Designing a nanobody against a DUF7455 domain-containing protein

The target was a DUF7455 domain-containing protein from Dactylosporangium, with this sequence: MTPMLISRPAVESVPELVGERCDSCGAAAKAVVTFGDAGDLAFCGHHAKKFGDRISATADKVIVEQGFDWR

The binder, numbered sequentially rather than by an antibody scheme, began as this nanobody: QVQLQESGGGLVQAGGSLRLSCAASGYTDDIINMGWYRQAPGKEREFVAAILMFGRTNYADSVKGRFTISRDNAKNTVYLQMNSLKPEDTAVYYCAALLAGGINAYYWGQGTQVTVSS

The predicted pose of the binder on its target:
């Protein structure tokens, strides 16, 4: 019974991220992280895990490929 | 944790140009994005433009094609080049920065007035 069940970010799974490239390295993205009006950052699997903890506390939403453990 | 200093505002005739600057100081390594919002008298603050940590940009529809956001990482400074200015662009422009890992993650400058006369 904690507010943590409503905490940011909202996480959605999709079967495939089509056309998205990691903003850090250019590889195929496994996650897209949304920051309201400012827009999105996309991450490959490596960089999603590297930045996940620092960014997830501030993101509005994360969209991940089904089956990818983004944290 | 981070301080934002705006400059570059002023009075300009319609059709003219201005360039706003926002210098960030303090713990700037944690900045996820920086950007600009504006508030006209009697209106709510609205998004103008943002640049994210790896260079991706986003713009409000009302300024696309006229405004350009850019960043000088060496100086931790963000610029808003405003071209083809219209009277409806008149507002106080606020720089904003979103920092990673914090509860109150948005930091704001004090604002700079832009006035576009016809």
């Amino acid at each position: 019974m904690t507010p943590m069940l409503i905490s940011r970010p909202a996480v959605e799974s999709v079967p495939e991220l089509v056309g998205e490239r990691c903003d850090s390295c250019g590889a195929a993205a496994k996650a897209v992280v949304t920051f309201g009006d400012a827009g999105d950052l996309a991450f490959c699997g490596h960089h999603a895990k590297k930045f996940g903890d620092r960014i997830s506390a501030t993101a509005d939403k994360v969209i991940v490929e089904q089956g990818f453990d983004w944290r | 944790q981070v301080q934002l200093q705006e400059s570059g505002g002023g009075l300009v005739q319609a059709g003219g140009s201005l360039r706003l600057s926002c210098a960030a100081s303090g713990y700037t390594d944690d900045i996820i994005n920086m950007g600009w919002y504006r508030q006209a008298p009697g209106k709510e603050r609205e998004f103008v433009a943002a640049i994210l940590m790896f260079g991706r940009t986003n713009y409000a529809d009302s300024v696309k094609g006229r405004f350009t956001i850019s960043r000088d990482n060496a100086k931790n400074t963000v610029y808003l080049q405003m071209n083809s200015l219209k009277p409806e662009d008149t507002a106080v422009y606020y720089c904003a920065a979103l920092l990673a890992g914090g509860i109150n993650a948005y930091y704001w400058g004090q604002g700079t007035q832009v006035t576009v006369s016809s």

Every structure and binding outcome here was predicted by computer, and none was measured.

With A50E introduced into the binder's CDR2, predicted affinity fell sharply, so the starting design remained our baseline. A50 had rested against the target's A38. The variant could not be placed reliably on the target, but a plausible reading is that a long, charged glutamate did not fit where a methyl group had sat.

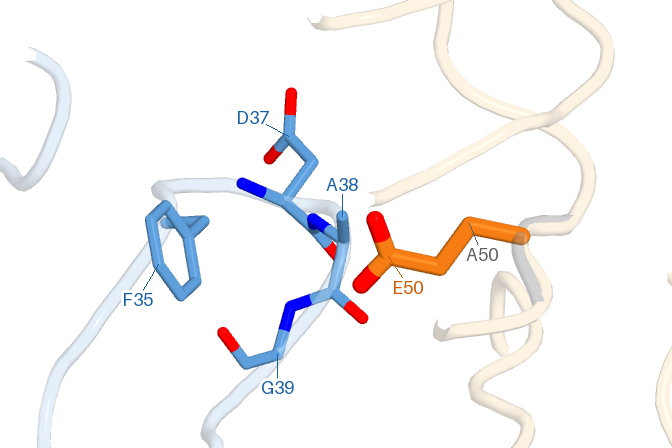
A50E laid onto the earlier pose near target D37, A38 and G39, with the old side chain gray, the new one orange and target residues blue. Here and below, any dashes link polar atoms that lie close in one sampled model; the description keeps to bonds found in a majority of the models.

The next variant, N33F with R56I, was predicted to bind better and became the baseline. In CDR1, F33 touched the target's A38, as the asparagine had. In CDR2, R56 had formed a salt bridge with target D23 and a hydrogen bond to the backbone of D40, whereas I56 lay against D23 and L41. Added nonpolar contact may have outweighed those lost bonds, though neither replacement was tested alone.

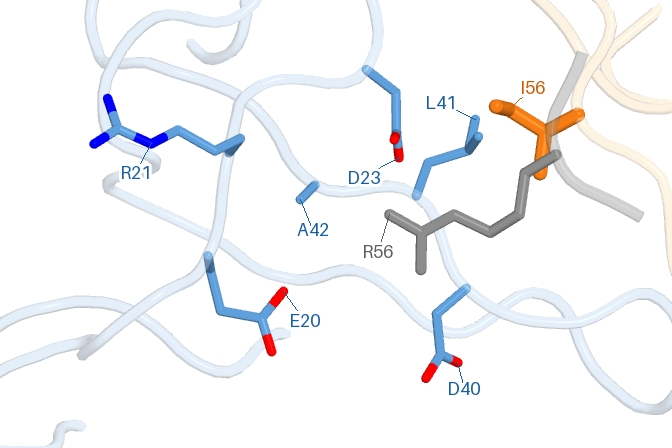
R56I beside target D23, D40 and L41.

L99V, in CDR3, probably made a better binder, according to the prediction, and it was carried forward. Leucine and valine both only grazed the target's T58, so the contacts did not explain the gain.

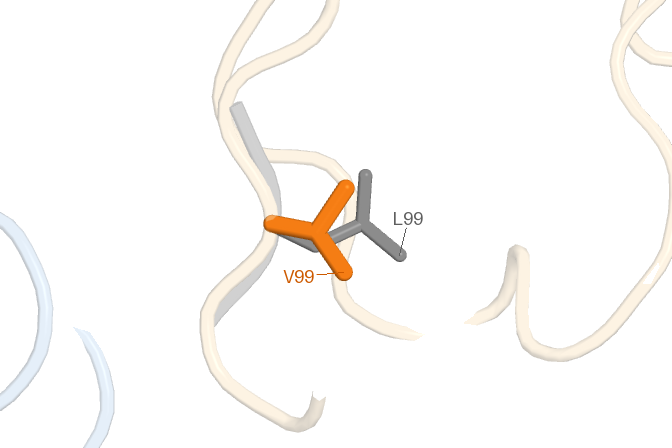
L99V, with no target residue near enough to be drawn.

Computationally, the binder carrying L52F and I56R in CDR2 bound far less favorably than the baseline, and both were dropped. L52 had touched target A38 and L41, and phenylalanine added F35 and G39. The restored arginine formed salt bridges with target D23 and D40. Elsewhere, however, the binder's I32 lost target T58, and its Y37 lost a hydrogen bond to target D37. Notice that attractive new contacts did not guarantee a better interface overall.

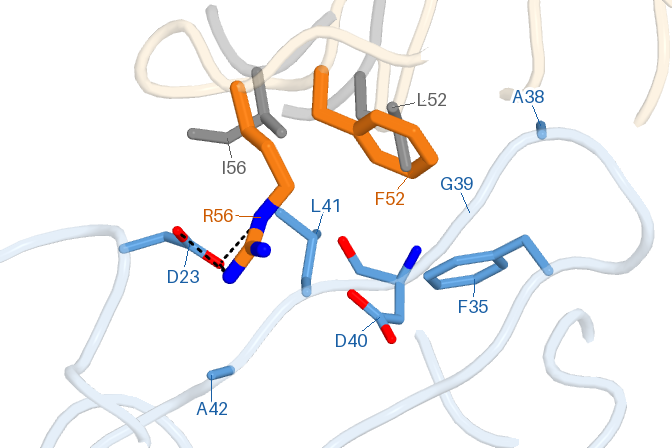
L52F and I56R among target D23, F35, A38, D40 and L41.

D30E with Y106L left the nanobody a weaker predicted binder, so the baseline stood. In CDR1, either acid at position 30 made a salt bridge with target R54. In CDR3, Y106 had brushed target F35 and G36, while leucine found no stable partner. The binder's Y37 again lost target D37, and its N58 switched backbone partners from target A38 to D37. We cannot tell which replacement was responsible.

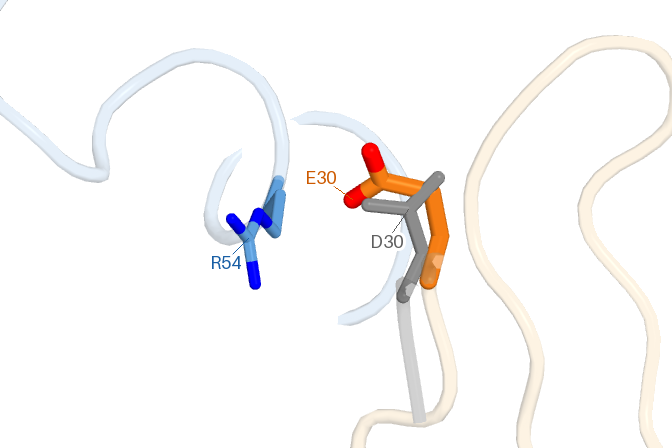
D30E beside target R54.

Now, when it came to I32V with F54L, modelled binding got much worse, and neither was kept. In CDR1, I32 had reached target F35, R54 and T58, but the shorter valine missed R54. In CDR2, F54 had met target D23, S24, L41, F43 and F51, and leucine retained only D23 and S24. Although the binder's M53 picked up F43, poorer coverage of that hydrophobic patch was a likely cost.

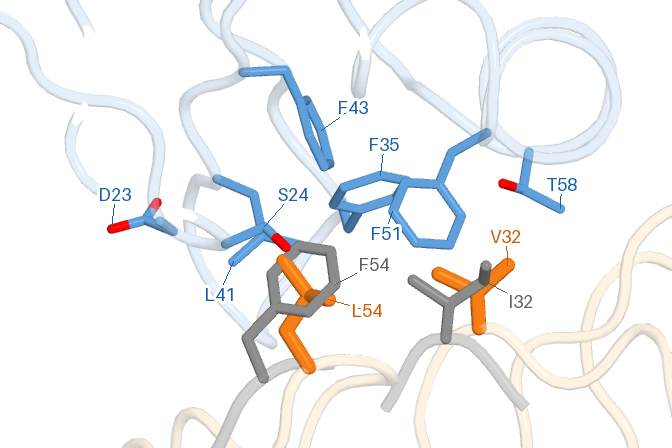
I32V and F54L with target D23, F35, L41, F43, F51 and T58.

With V99Y and A100V introduced into CDR3, computed affinity dropped steeply, and the baseline was unchanged. Y99 only skimmed target T58, like the valine before it, while V100 kept alanine's contact with target R54 and added T58. The binder's Y37 lost its hold on target D37. Extra bulk may have disturbed the loop, but these contacts hardly accounted for so large a loss.

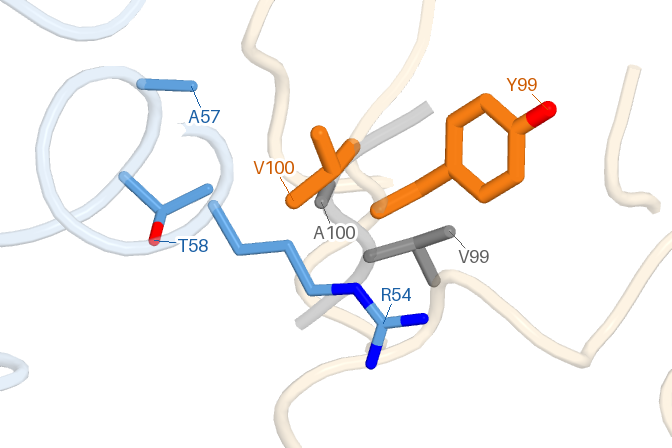
V99Y and A100V near target R54, A57 and T58.

Set against the baseline, I32R with I56Y came out far worse in the prediction and was discarded. I32 had lain against target F35, R54 and T58, and I56 against D23 and L41. No dependable arrangement of the complex emerged, so there were no new contacts to read. A positive charge near the target's R54 could have been unfavorable, as could the larger ring at binder position 56.

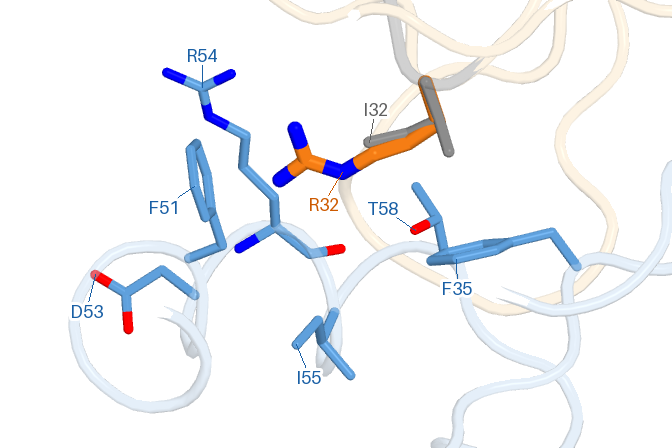
I32R laid onto the earlier pose, near target F35, F51, R54 and T58.

I32W with F54H was, by the prediction, probably a better binder, and it became the baseline. The pose shifted. Tryptophan kept target F35 and R54, left T58, and reached L41, F43, F51 and I55. Histidine gave up phenylalanine's contacts with target S24, F43 and F51, stayed against D23 and L41, and hydrogen-bonded to the backbone of D40. The binder's D30 lost its salt bridge to target R54, while the backbone of V99 gained a hydrogen bond to that arginine. The replacements may have been complementary, with the broad indole covering the hydrophobic patch and histidine suiting its polar edge.

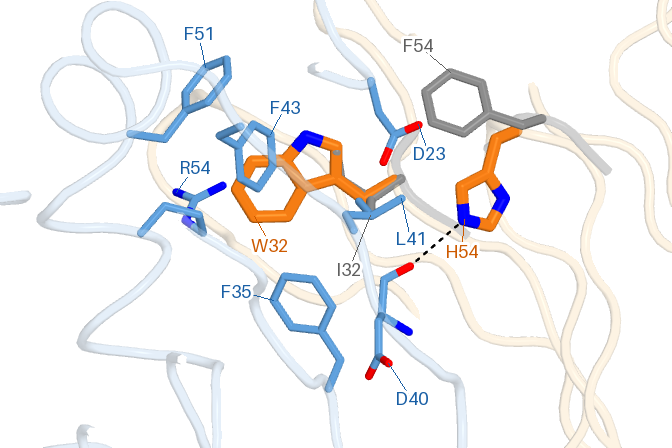
I32W and F54H, with the old binder laid onto the new pose, among target D23, F35, D40, L41, F43 and F51.

In the computation, the binder carrying H54R and L98Q compared very unfavorably with this new baseline and was set aside. Arginine gained a salt bridge with target D23 but lost histidine's contacts with L41 and the D40 backbone. In CDR3, L98 had leaned on target F35 and T58, and glutamine stayed by F35 while hydrogen-bonding to T58. Both traded nonpolar contact for polar bonds, apparently a poor exchange taken together.

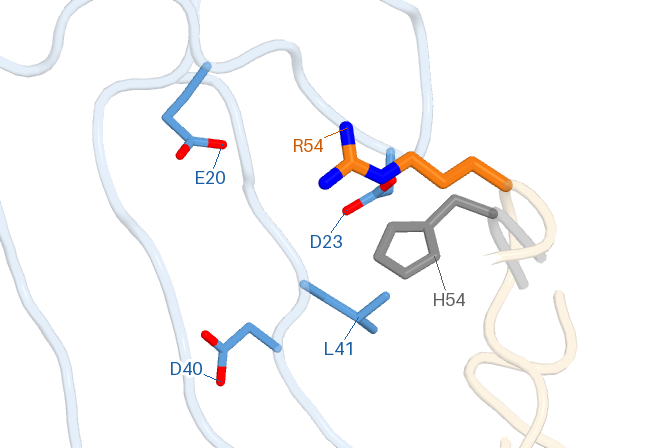
H54R near target E20, D23, D40 and L41.

N104Q left the nanobody about as good a predicted binder, so the baseline kept its asparagine. Both amides at this CDR3 position made only glancing contact with target R54, which presumably gave an extra methylene little to change.

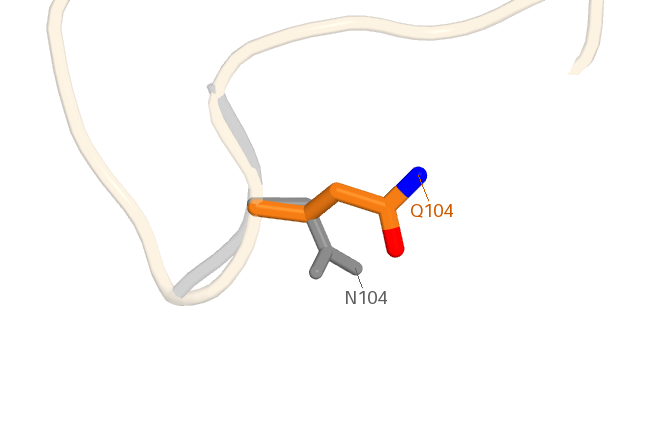
N104Q, with no target residue within drawing distance.

When it came to H54F with A105S, predicted binding got much worse, and the baseline held. The pose shifted, and phenylalanine returned to target S24, F43 and F51, without histidine's bond to D40. In CDR3, A105 had rested on target R54, whereas serine merely brushed T58. The binder's D30 regained its salt bridge to R54, but V99 lost its backbone bond. Perhaps F54 now competed with W32 for the same patch, though the serine may also have mattered.

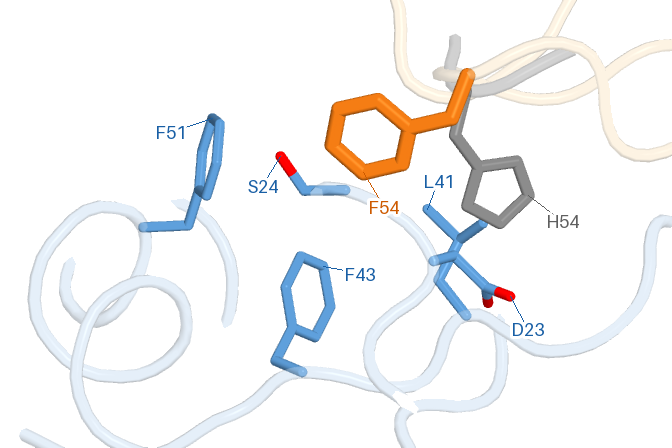
H54F, with the old binder laid onto the new pose, beside target D23, S24, L41, F43 and F51.

With L52Y and G101D introduced, expected affinity fell a long way, and neither was retained. L52 had lain along target G39, D40 and L41. Tyrosine added hydrogen bonds to the target backbone from A38 to D40, but the binder's H54 lost D40 and L41, and its A50 lost A38. In CDR3, aspartate lacked the backbone hydrogen bond that G101 had made to target R54. Either loop could have caused the damage.

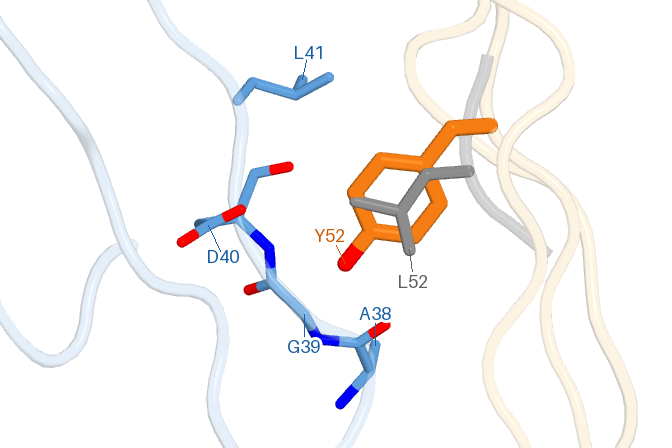
L52Y alongside target A38, G39, D40 and L41.

For W32Y with F33I, the predicted result was far worse than the baseline, which stayed in place. W32 had spanned the target's hydrophobic patch, and F33 had touched target F35 and A38. The variant yielded no trustworthy pose, so we can only infer that shrinking both CDR1 side chains removed too much support.

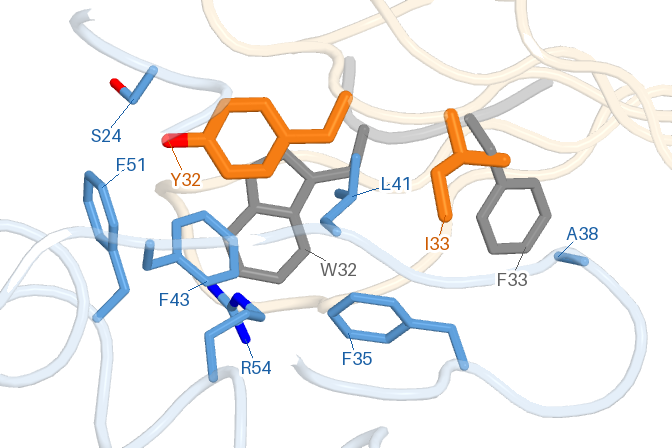
W32Y and F33I with target F35, A38, L41, F43 and F51.

L52Y on its own was predicted to make a much worse binder and was not adopted. Tyrosine again formed hydrogen bonds to the target backbone at A38, G39 and D40, which leucine had not. The binder's H54 again lost target L41 and D40, bonding instead to the backbone of D23, and its M53 lost L41 too. So the tyrosine alone was enough to do harm, probably by displacing its neighbors.

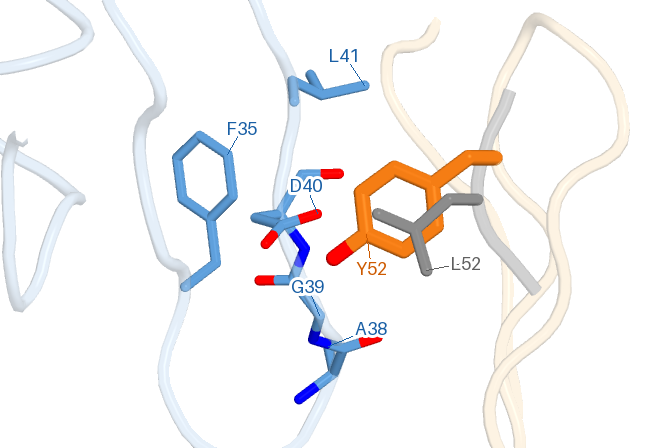
L52Y near target F35, A38, G39, D40 and L41.

Computationally, the variant with L52F and N104G bound much less favorably than the baseline and was rejected. Phenylalanine kept leucine's partners and added target A38, and G104 made a backbone hydrogen bond to target R54, which asparagine had only grazed. Yet the binder's A105 lost R54, and H54 once more lost target D40 and L41. That echo of the tyrosine suggested that ring bulk was the trouble, although the glycine's share was unknown.

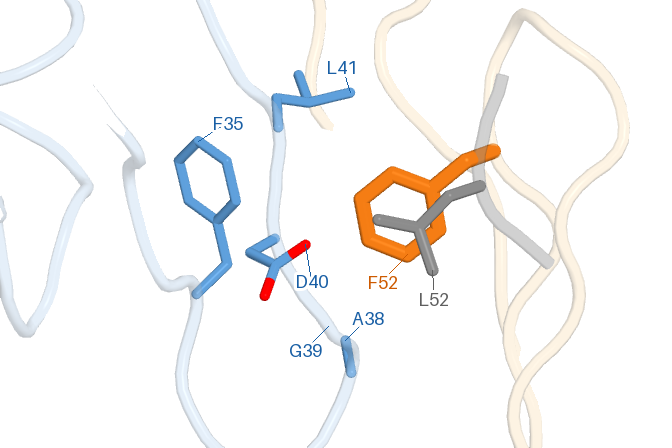
L52F beside target F35, A38, G39, D40 and L41.

A105V with Y106L left predicted binding about the same, so the baseline was retained. Where A105 had rested on target R54, valine bonded to it through the backbone and touched T58. L106 gave up tyrosine's contact with T58, and the binder's N104 gained a backbone bond to R54. Gains and losses in CDR3 may simply have cancelled.

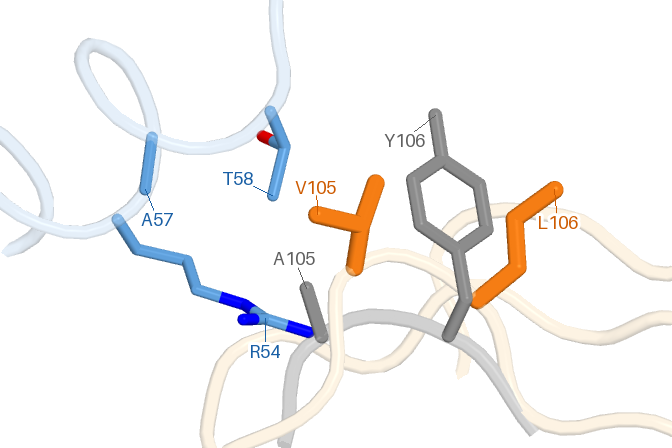
A105V and Y106L, with the old binder laid onto the new pose, near target R54, A57 and T58.

Now, with L52H and G102W, modelled binding got far worse, and both were left out. Of leucine's target partners, histidine kept only L41, and it added a hydrogen bond to D23. In CDR3, tryptophan lost glycine's backbone bond to target R54. The binder's F33 spread onto target G39, D40 and L41, while H54 lost D40 and L41. The disruption of either CDR2 or CDR3 could have explained the result.

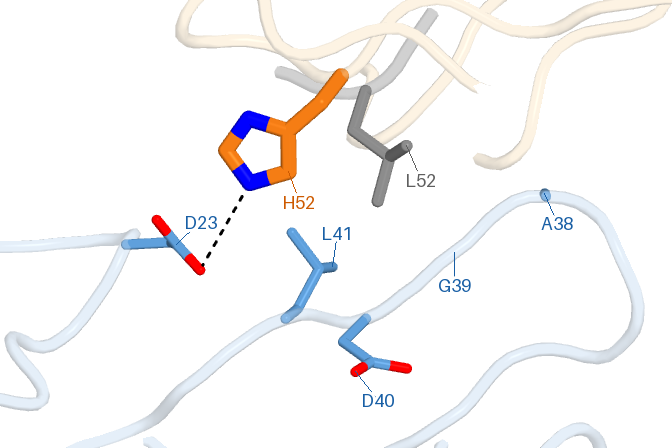
L52H among target D23, A38, G39, D40 and L41.

The best design therefore carried I32W, N33F, F54H, R56I and L99V. It was predicted to bind far better than the starting nanobody, with a confidently modelled interface, and this was its sequence: QVQLQESGGGLVQAGGSLRLSCAASGYTDDIWFMGWYRQAPGKEREFVAAILMHGITNYADSVKGRFTISRDNAKNTVYLQMNSLKPEDTAVYYCAALVAGGINAYYWGQGTQVTVSS

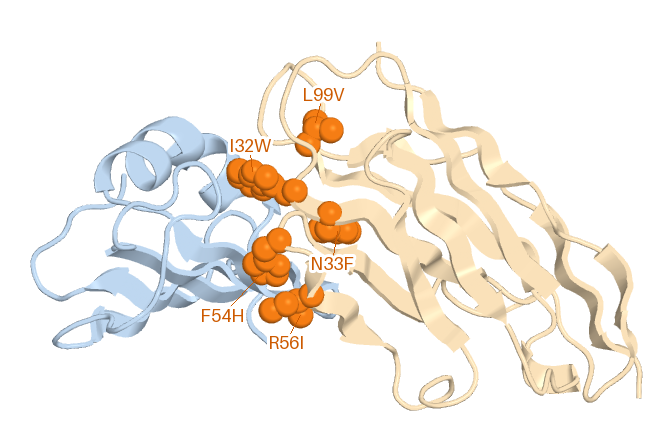
The whole final complex, with the target pale blue, the binder pale orange and the side chains that differ from the start as orange spheres.

So what did this target want from a binder? The predictions favored a large aromatic side chain, tryptophan, at binder position 32, covering target F35, L41, F43, F51 and I55. They favored pairing it with histidine at 54, bonded to the backbone of target D40, and they preferred phenylalanine at 33 together with isoleucine at 56. Along the target's stretch from A38 to L41, they favored a small alanine at binder position 50 and leucine at 52. In CDR3, the preferred design set L98 against target F35 and T58 and held target R54 through the backbones of V99, G101 and G102, while positions 104 to 106 tolerated some change.

The predictions argued most directly against glutamate at binder position 50 and tyrosine at 52, and every variant with a ring at 52 fared badly. With less certainty, because those replacements came in pairs, they discouraged shrinking or charging position 32 and replacing the glycines at 101 and 102. Above all, they favored preserving the hydrophobic cover and H54's backbone contact over adding salt bridges or hydrogen bonds at their expense.